The binder covers a patch of loops and short stretches of strand on the ferredoxin subunit of a bacterial 3-phenylpropionate/cinnamic acid dioxygenase. This surface mixes histidines and other aromatic rings with charged side chains and exposed backbone.

The target sequence is: MQLAAKLNDIPNWGKKVVELNGVQVVFVNVKGEIFACENECPHQGSPLNAGIVKDGPTLSCPRHGYKFNLRTGACIDYPEFLLKTYPVKIDGDDVYVELG

The starting binder, an antibody Fv, is: VH: EVQLQQSGPELVQPGASVKISCKTSGYTFTSYDMHWVKQSHGKSLEWIGGIIPKIDKTSYKQSFKDKATLTVDKSSSTAYMELNSLTSEDSAVYYCATIDDGYWGQGTLVTVSA VL: DILLTQSPAILSVSPGERVSFSCRASQSIDKLLHWFQQRINGSPRLLIEYTSTLQSGIPSRFSGSGSGTDFTLTINSVESEDIADYYCQQSDGPISTFGSGTKLEIK

Predicted starting complex, target first:
């Protein structure tokens, strides 16, 4: 796992994009729990950082409204679309992520 | 340059079927969904359905589920729409489109003769 | 299916006037609403994406606003080239719909 962000930089319902090893990672805060996913919608490649976060927790693609479960990466509308998610660990104010 | 080239106009009798082609170029075919839109003379645009080549899934407006069938041939980068059991109400211009980027075919006039 | 209701059916204005087109969705679609222009004998042209994002090559007199269920396209100062039909279109999920359209006429 590598240090990616500070928890204080990701407010509740907020998102932060961090580039790690040439990959854009979107960190999402839902009620204090931090999720990480790729910044590319598997449908047509639209950036997800402008998408809507809702309790579920889900992240919506801003282009076509496809909704992704942030725990599993599965698209609610078409489960064949799988958003790549990354394991996250919190240690104090430090947010760690595992890319591979 | 993105191009969506549709097959030519069709004059058909009631009860027949027609298959409209939409040949694409200038982009990776599986990267974008293909949509089909109906426009009767002097009337509004009506979304028929879409096909997602990446996952081979289709979606249809409820009213078109028994009327239209959408398919693709990935090897020729061509999308197809078949309309069955044609009536005079099916006479229209039909467009294929990658609505996301605003690319539309030139339209295919289908005329169902009385 | 999500119904989009456009009003009025026809707008008739003088050159240089400000005009607004209304589109109402039957349920919330957040900001997933887009605007198209169709001139006579032409294919539709995308003007506005995501409620308010003006597309490249579209004059700055066009703008969009709204969210949820109520959306507006505005032409700040209408020009004769703006004579066309205008459609809203929603993209919330796998099923898309178009509104019934509003025809813009110049007096």
């Amino acid at each position: 796992m590598q240090l990616a962000a500070k928890l204080n930089d990701i407010p509740n319902w907020g998102k932060k994009v961090v580039e790690l090893n040439g990959v854009q990672v979107v960190f999402v805060n839902v009620k204090g729990e931090i999720f990480a996913c790729e910044n590319e919608c598997p449908h047509q490649g639209s950036p997800l950082n402008a998408g809507i976060v809702k309790d579920g927790p889900t992240l919506s693609c801003p282009r076509h409204g496809y909704k992704f479960n942030l725990r599993t990466g599965a698209c609610i509308d078409y489960p064949e679309f799988l958003l790549k998610t990354y394991p996250v660990k919190i240690d104090g104010d430090d947010v760690y992520v595992e890319l591979g | 340059e993105v191009q969506l080239q549709q097959s030519g106009p069709e004059l058909v009798q009631p009860g027949a079927s027609v298959k409209i082609s939409c040949k694409t170029s200038g982009y990776t075919f599986t990267s974008y969904d293909m949509h089909w839109v109906k426009q009767s003379h002097g009337k509004s645009l009506e979304w028929i359905g879409g096909i997602i080549p990446k996952i081979d899934k289709t979606s249809y407006k409820q009213s078109f589920k028994d009327k239209a069938t959408l398919t693709v041939d990935k090897s020729s980068s061509t999308a197809y729409m078949e309309l069955n059991s044609l009536t005079s109400e099916d006479s229209a211009v039909y467009y294929c489109a990658t609505i996301d980027d605003g690319y539309w075919g030139q339209g295919t006039l289908v005329t169902v003769s009385a | 299916d999500i119904l989009l209701t456009q009003s009025p059916a026809i707008l008739s204005v003088s050159p240089g006037e400000r005009v607004s087109f209304s589109c109402r969705a039957s349920q919330s679609i957040d900001k997933l609403l887009h605007w198209f222009q169709q001139r006579i004998n032409g294919s539709p042209r995308l003007l506005i994406e995501y409620t308010s994002t003006l597309q490249s090559g579209i004059p700055s007199r066009f703008s969009g606003s709204g969210s949820g269920t109520d959306f507006t396209l505005t032409i700040n100062s209408v020009e004769s080239e703006d004579i066309a039909d205008y459609y809203c279109q929603q993209s919330d999920g796998p099923i898309s719909t178009f509104g019934s359209g509003t025809k813009l006429e110049i007096k």

All structures and binding effects described here are computed predictions, not laboratory measurements. Binder residues always carry the label VH or VL, and residues without one belong to the target. Numbering runs sequentially along each chain and follows no antibody scheme.

## Mutant 1: VH D33->W

VH D33, in CDR-H1, rests against target H43 and hydrogen bonds to it, while its backbone bonds to Q44. The tryptophan variant is predicted to bind far worse. It has no reliable placement on the target, so its contacts cannot be read, but a bulky ring may not fit where the small carboxylate sits. The starting design stays.

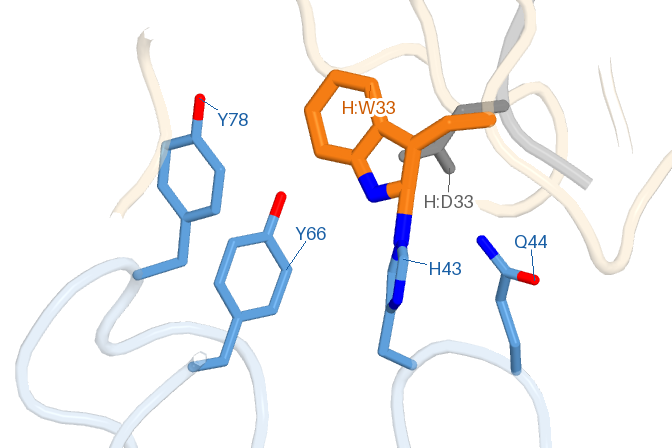
VH D33->W beside target H43, Q44, Y66 and Y78, with the old side chain gray, the new one orange and target residues blue. Each close-up shows one of several predicted models, with close polar atoms joined by dashes; the discussion ignores those that don't recur across predictions.

## Mutant 2: VH K54->Y

In CDR-H2, VH K54 hydrogen bonds to the backbone of target P42 and H43. Tyrosine leaves the design a weaker binder in the prediction. The ring lies against F81 and the backbone bonds disappear, suggesting that aromatic packing does not repay the loss of an amine that reaches carbonyl oxygens.

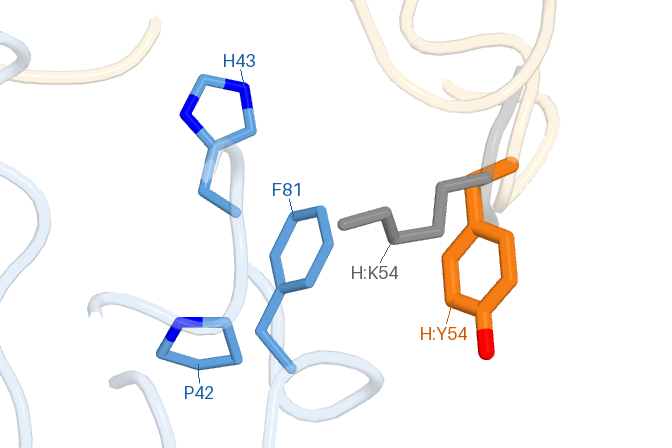
VH K54->Y with target P42, H43 and F81.

## Mutant 3: VL S91->N

VL S91, in CDR-L3, hydrogen bonds to the backbone of target R63. Our calculations indicate that asparagine favors complex formation. It keeps that bond and also packs against H64, while VL H34 gains a bond to the R63 backbone and VH D101 to Q44. A slightly longer neutral side chain probably fills the site better, although VH D100 loses its packing with H64. This mutant becomes the best design so far.

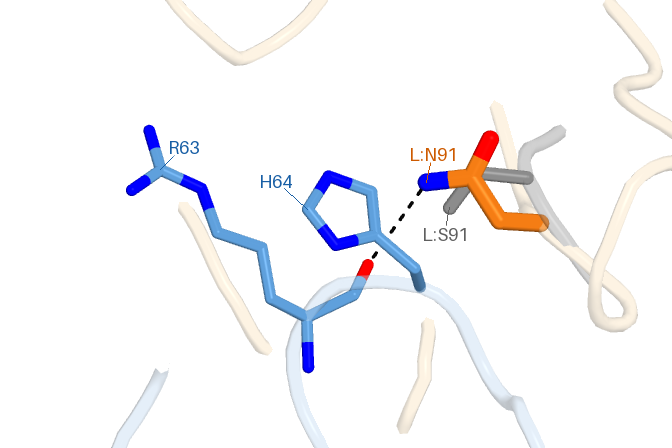
VL S91->N with target R63 and H64.

## Mutant 4: VL L32->Q

In the best design so far, VL L32 of CDR-L1 leans on target P62. The glutamine variant is predicted to bind better. It exchanges that packing for a hydrogen bond to the C61 backbone, and new bonds join VH D101 to H64 and VL Q55 to R63. The amide likely satisfies a backbone group that leucine cannot. The mutation is carried forward with VL S91->N.

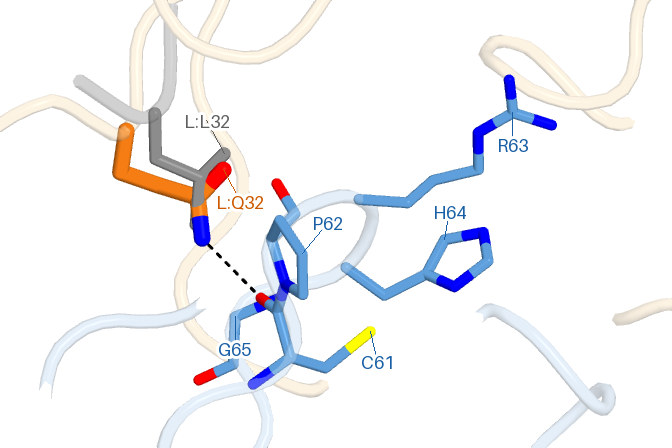
VL L32->Q with target C61 through G65.

## Mutant 5: VH D100->H

VH D100, in CDR-H3, now sits against target R63. Histidine leaves the design with weaker computed binding. It still touches R63 and adds a hydrogen bond through its own backbone, so the direct contacts do not explain the decline. Removing a negative charge beside the arginine may be the cost.

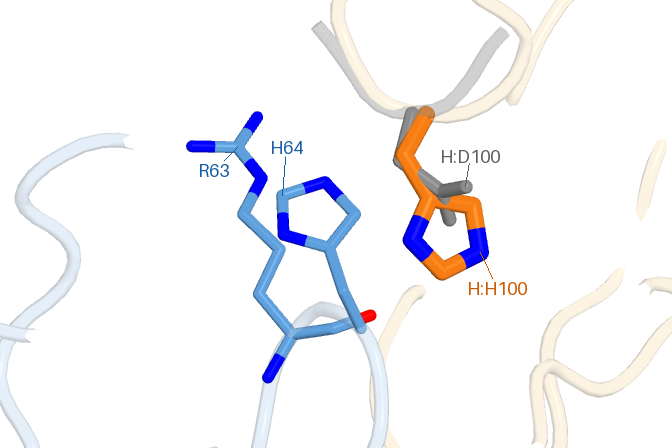
VH D100->H with target R63 and H64.

## Mutant 6: VH S59->R

VH S59, in CDR-H2, hydrogen bonds to target Y78. Our calculations indicate that arginine strongly disfavors complex formation. It also bonds to Y78, but VH D33 and VH D101 lose their bonds to Q44 as other contacts form. The long side chain may shift the heavy chain on the target, though the size of the penalty is not clearly explained.

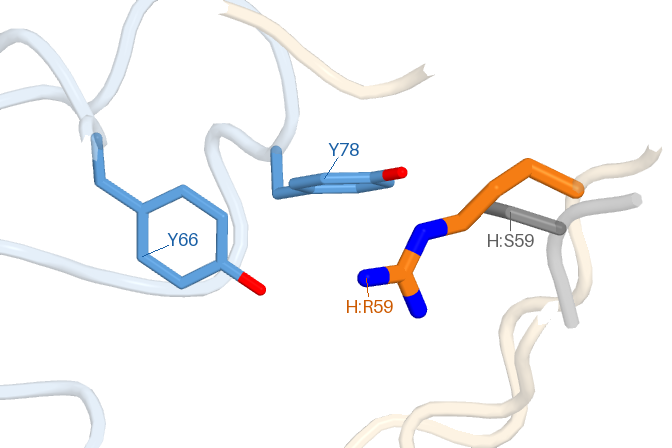
VH S59->R with target Y66 and Y78.

## Mutant 7: VH G102->D

VH G102, in CDR-H3, has no lasting contact with the target. The aspartate variant is expected to bind worse. It makes none either, but neighboring contacts rearrange and VH D101 loses its bond to H64. The effect is presumably indirect, perhaps because glycine permits a loop shape that aspartate resists.

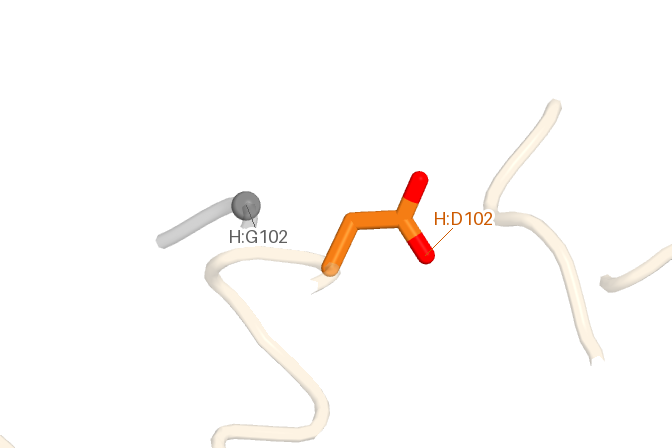
VH G102->D, with no target residue near enough to draw.

## Mutant 8: VL G93->T

VL G93, in CDR-L3, bonds backbone to backbone with target H64 and G65. Threonine leaves the design a much weaker binder in the model. It bonds to the H64 backbone and to K67 and packs against Y66 and Y78, yet the G65 bond is gone, as is the salt bridge from VL D30 to target K54. A branched side chain probably disturbs the close approach of the backbones.

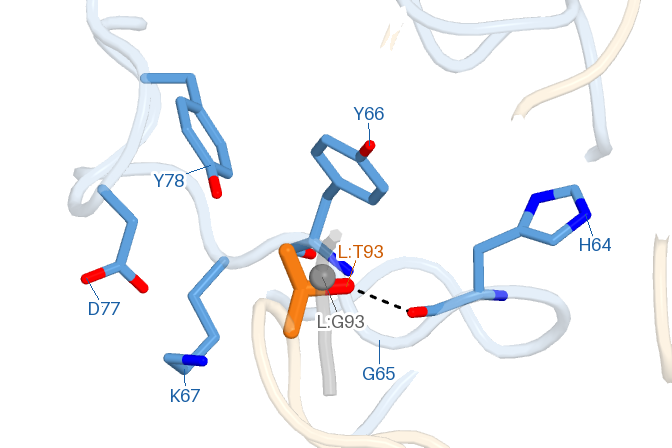
VL G93->T with target H64 through K67, D77 and Y78.

## Mutant 9: VL S96->L

VL S96, further along CDR-L3, does not consistently touch the target. Our calculations indicate that leucine disfavors complex formation. It finds no steady partner either, while contacts shift across the heavy chain. No direct contact explains the result, though the added bulk might alter how VH and VL sit together.

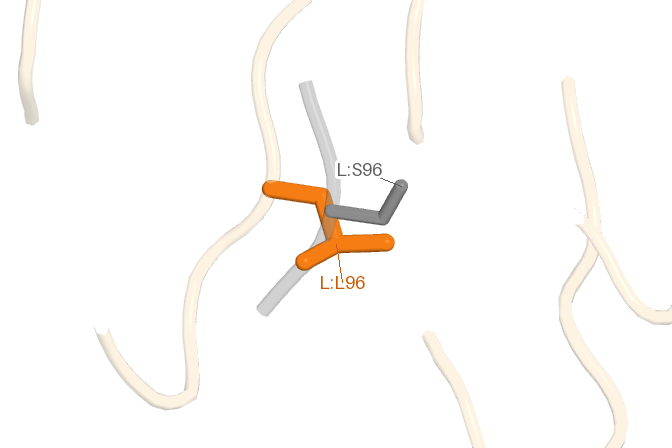
VL S96->L, with no target residue near enough to draw.

## Mutant 10: VL N91->D

VL N91 bonds to the backbone of target R63 and packs against H64. The aspartate variant is predicted to bind worse. It keeps the packing and forms a salt bridge with R63, but loses the backbone bond, and VH D101 lets go of Q44 and H64. Serine and asparagine can both donate a hydrogen bond to a carbonyl, whereas charged aspartate cannot, which may matter more than the new charge pair.

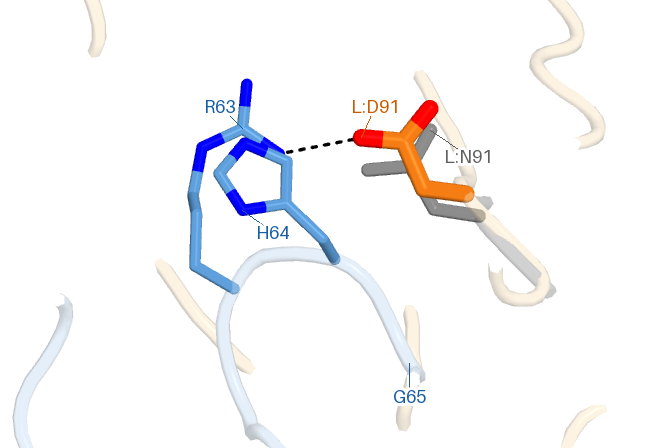
VL N91->D with target R63, H64 and G65.

## Mutant 11: VH K57->G

VH K57, in CDR-H2, lies against target Y78 and forms a salt bridge with E80. Glycine leaves the design with far weaker predicted binding. It only grazes Y78, and the salt bridge vanishes. Lysine seems to serve twice here, covering the ring with its hydrocarbon stem and meeting the acid with its charged tip.

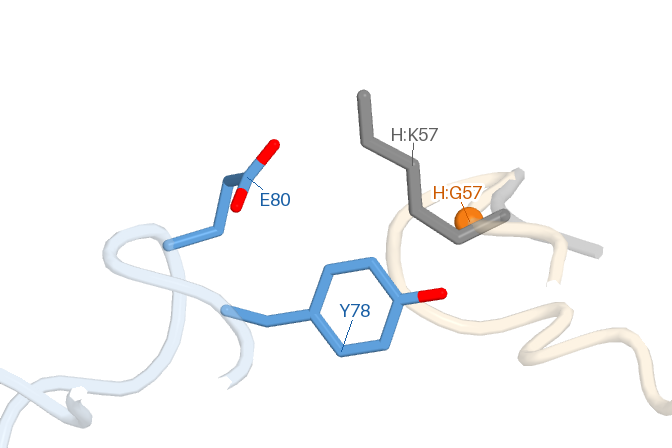
VH K57->G with target Y78 and E80.

## Mutant 12: VH D33->K

VH D33 still holds target H43 and, through its backbone, Q44. Our calculations indicate that lysine strongly disfavors complex formation. As with tryptophan, no trustworthy bound arrangement emerges. Lysine is both longer and opposite in charge, and either change could spoil the pairing with H43.

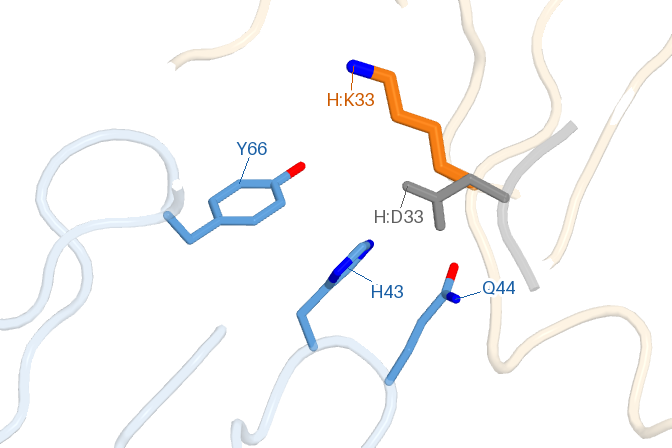
VH D33->K, laid onto the earlier design's pose, with target H43, Q44 and Y66.

## Mutant 13: VL D30->Y

VL D30, in CDR-L1, touches target I52 and forms a salt bridge with target K54. The tyrosine variant is computed to bind far worse. Packing against target I52 survives, but the salt bridge goes, along with the bond from VL Q32 to C61. The charge pair may help hold this whole loop in position.

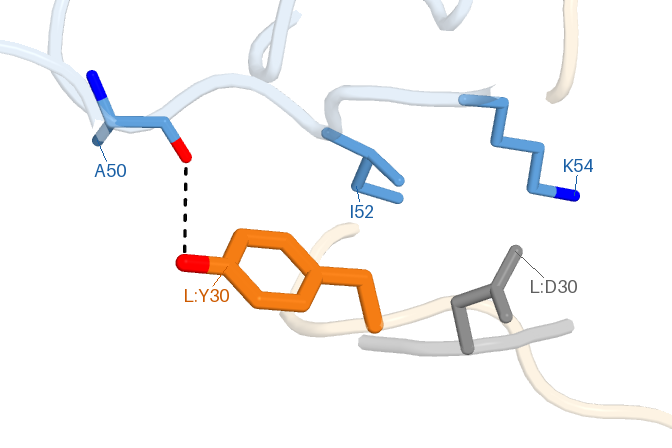
VL D30->Y with target A50, I52 and K54.

## Mutant 14: VL Q32->Y

VL Q32 hydrogen bonds to the backbone of target C61. Tyrosine leaves the design a far weaker binder in the prediction. It packs against target I52, S60, P62 and G65 and bonds to S60, but no longer to C61. The rigid ring apparently cannot place its polar group where the amide does, and broader contact does not compensate.

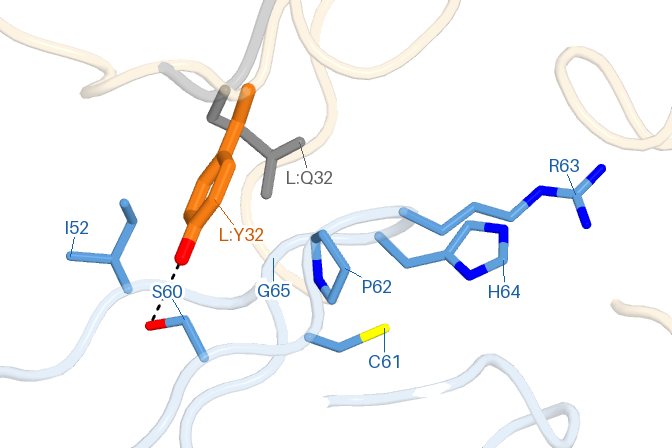
VL Q32->Y with target I52 and S60 through G65.

## Mutant 15: VL P94->T

VL P94, in CDR-L3, nestles against target Y66, D77 and Y78. Our calculations indicate that threonine strongly disfavors complex formation. Hydrogen bonding to Y66 replaces the packing, and VL D92 ends up near the similarly charged D77. Proline probably both stiffens the loop and offers the tyrosines a nonpolar surface.

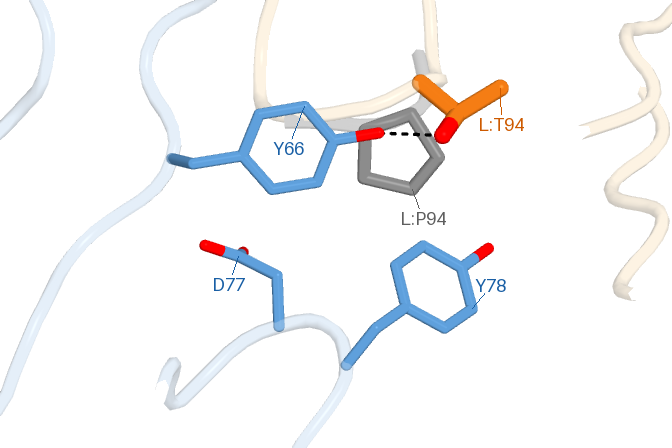
VL P94->T with target Y66, D77 and Y78.

## Mutant 16: VH D33->I

This mutation replaces VH D33, the partner of target H43 and Q44, with a branched nonpolar residue. The isoleucine variant is predicted to bind far worse, and its position on the target is uncertain. With aromatic, basic and aliphatic replacements all faring badly, the likely common cause is loss of the short carboxylate that bonds to H43.

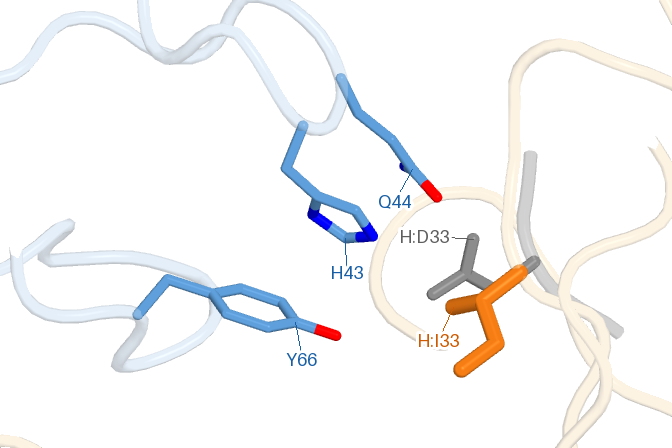
VH D33->I with target H43, Q44 and Y66.

## Mutant 17: VL Q32->R

Here arginine replaces VL Q32, which bonds to the target C61 backbone. The mutation leaves the design with weaker modelled binding. Arginine lies along P62, R63, H64 and G65 without making the C61 bond. Leucine and tyrosine lack it too, which supports that bond as the source of glutamine's advantage.

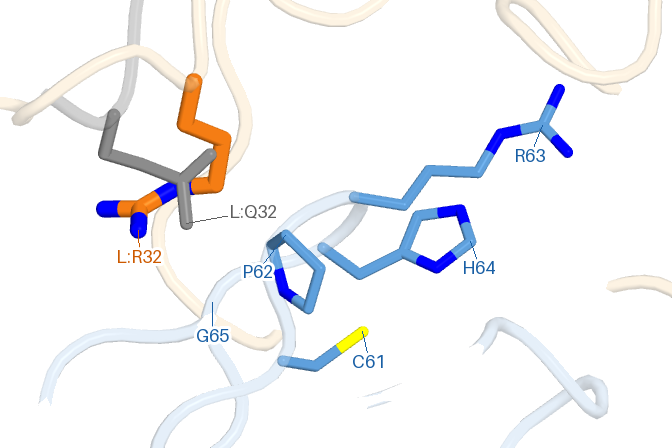
VL Q32->R with target C61 through G65.

## The resulting design

The best design overall carries VL S91->N and VL L32->Q. It is predicted to bind far better than the starting design, with moderate confidence in the modelled interface.

Its sequence is: VH: EVQLQQSGPELVQPGASVKISCKTSGYTFTSYDMHWVKQSHGKSLEWIGGIIPKIDKTSYKQSFKDKATLTVDKSSSTAYMELNSLTSEDSAVYYCATIDDGYWGQGTLVTVSA VL: DILLTQSPAILSVSPGERVSFSCRASQSIDKQLHWFQQRINGSPRLLIEYTSTLQSGIPSRFSGSGSGTDFTLTINSVESEDIADYYCQQNDGPISTFGSGTKLEIK

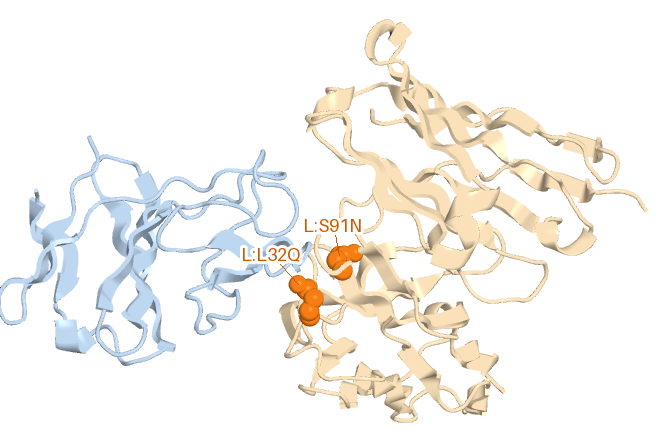
The whole final complex, with the target pale blue, the binder pale orange and the side chains from VL S91->N and VL L32->Q as orange spheres.

At the center of the site, the predictions favor a binder that meets the target backbone from C61 to G65. That calls for neutral amides at VL 32 and VL 91 and glycine at VL 93. Acidic residues surround target R63, with VH D101 and VL E49 forming salt bridges, though neither is tested by mutation, and aspartate is preferred to histidine at VH 100.

Around this center, the predictions favor aspartate at VH 33 for target H43, lysine at VH 54 for the H43 backbone, and proline at VL 94 against Y66 and Y78. They also favor matched charges, with lysine at VH 57 facing target E80 and aspartate at VL 30 facing target K54.

They argue against enlarging the small residues at VH 59, VH 102 and VL 96, even where these make no steady contact. They also argue against giving up a hydrogen bond to the target backbone for more packing or a new salt bridge, since this surface appears to reward a well-placed polar group over added bulk.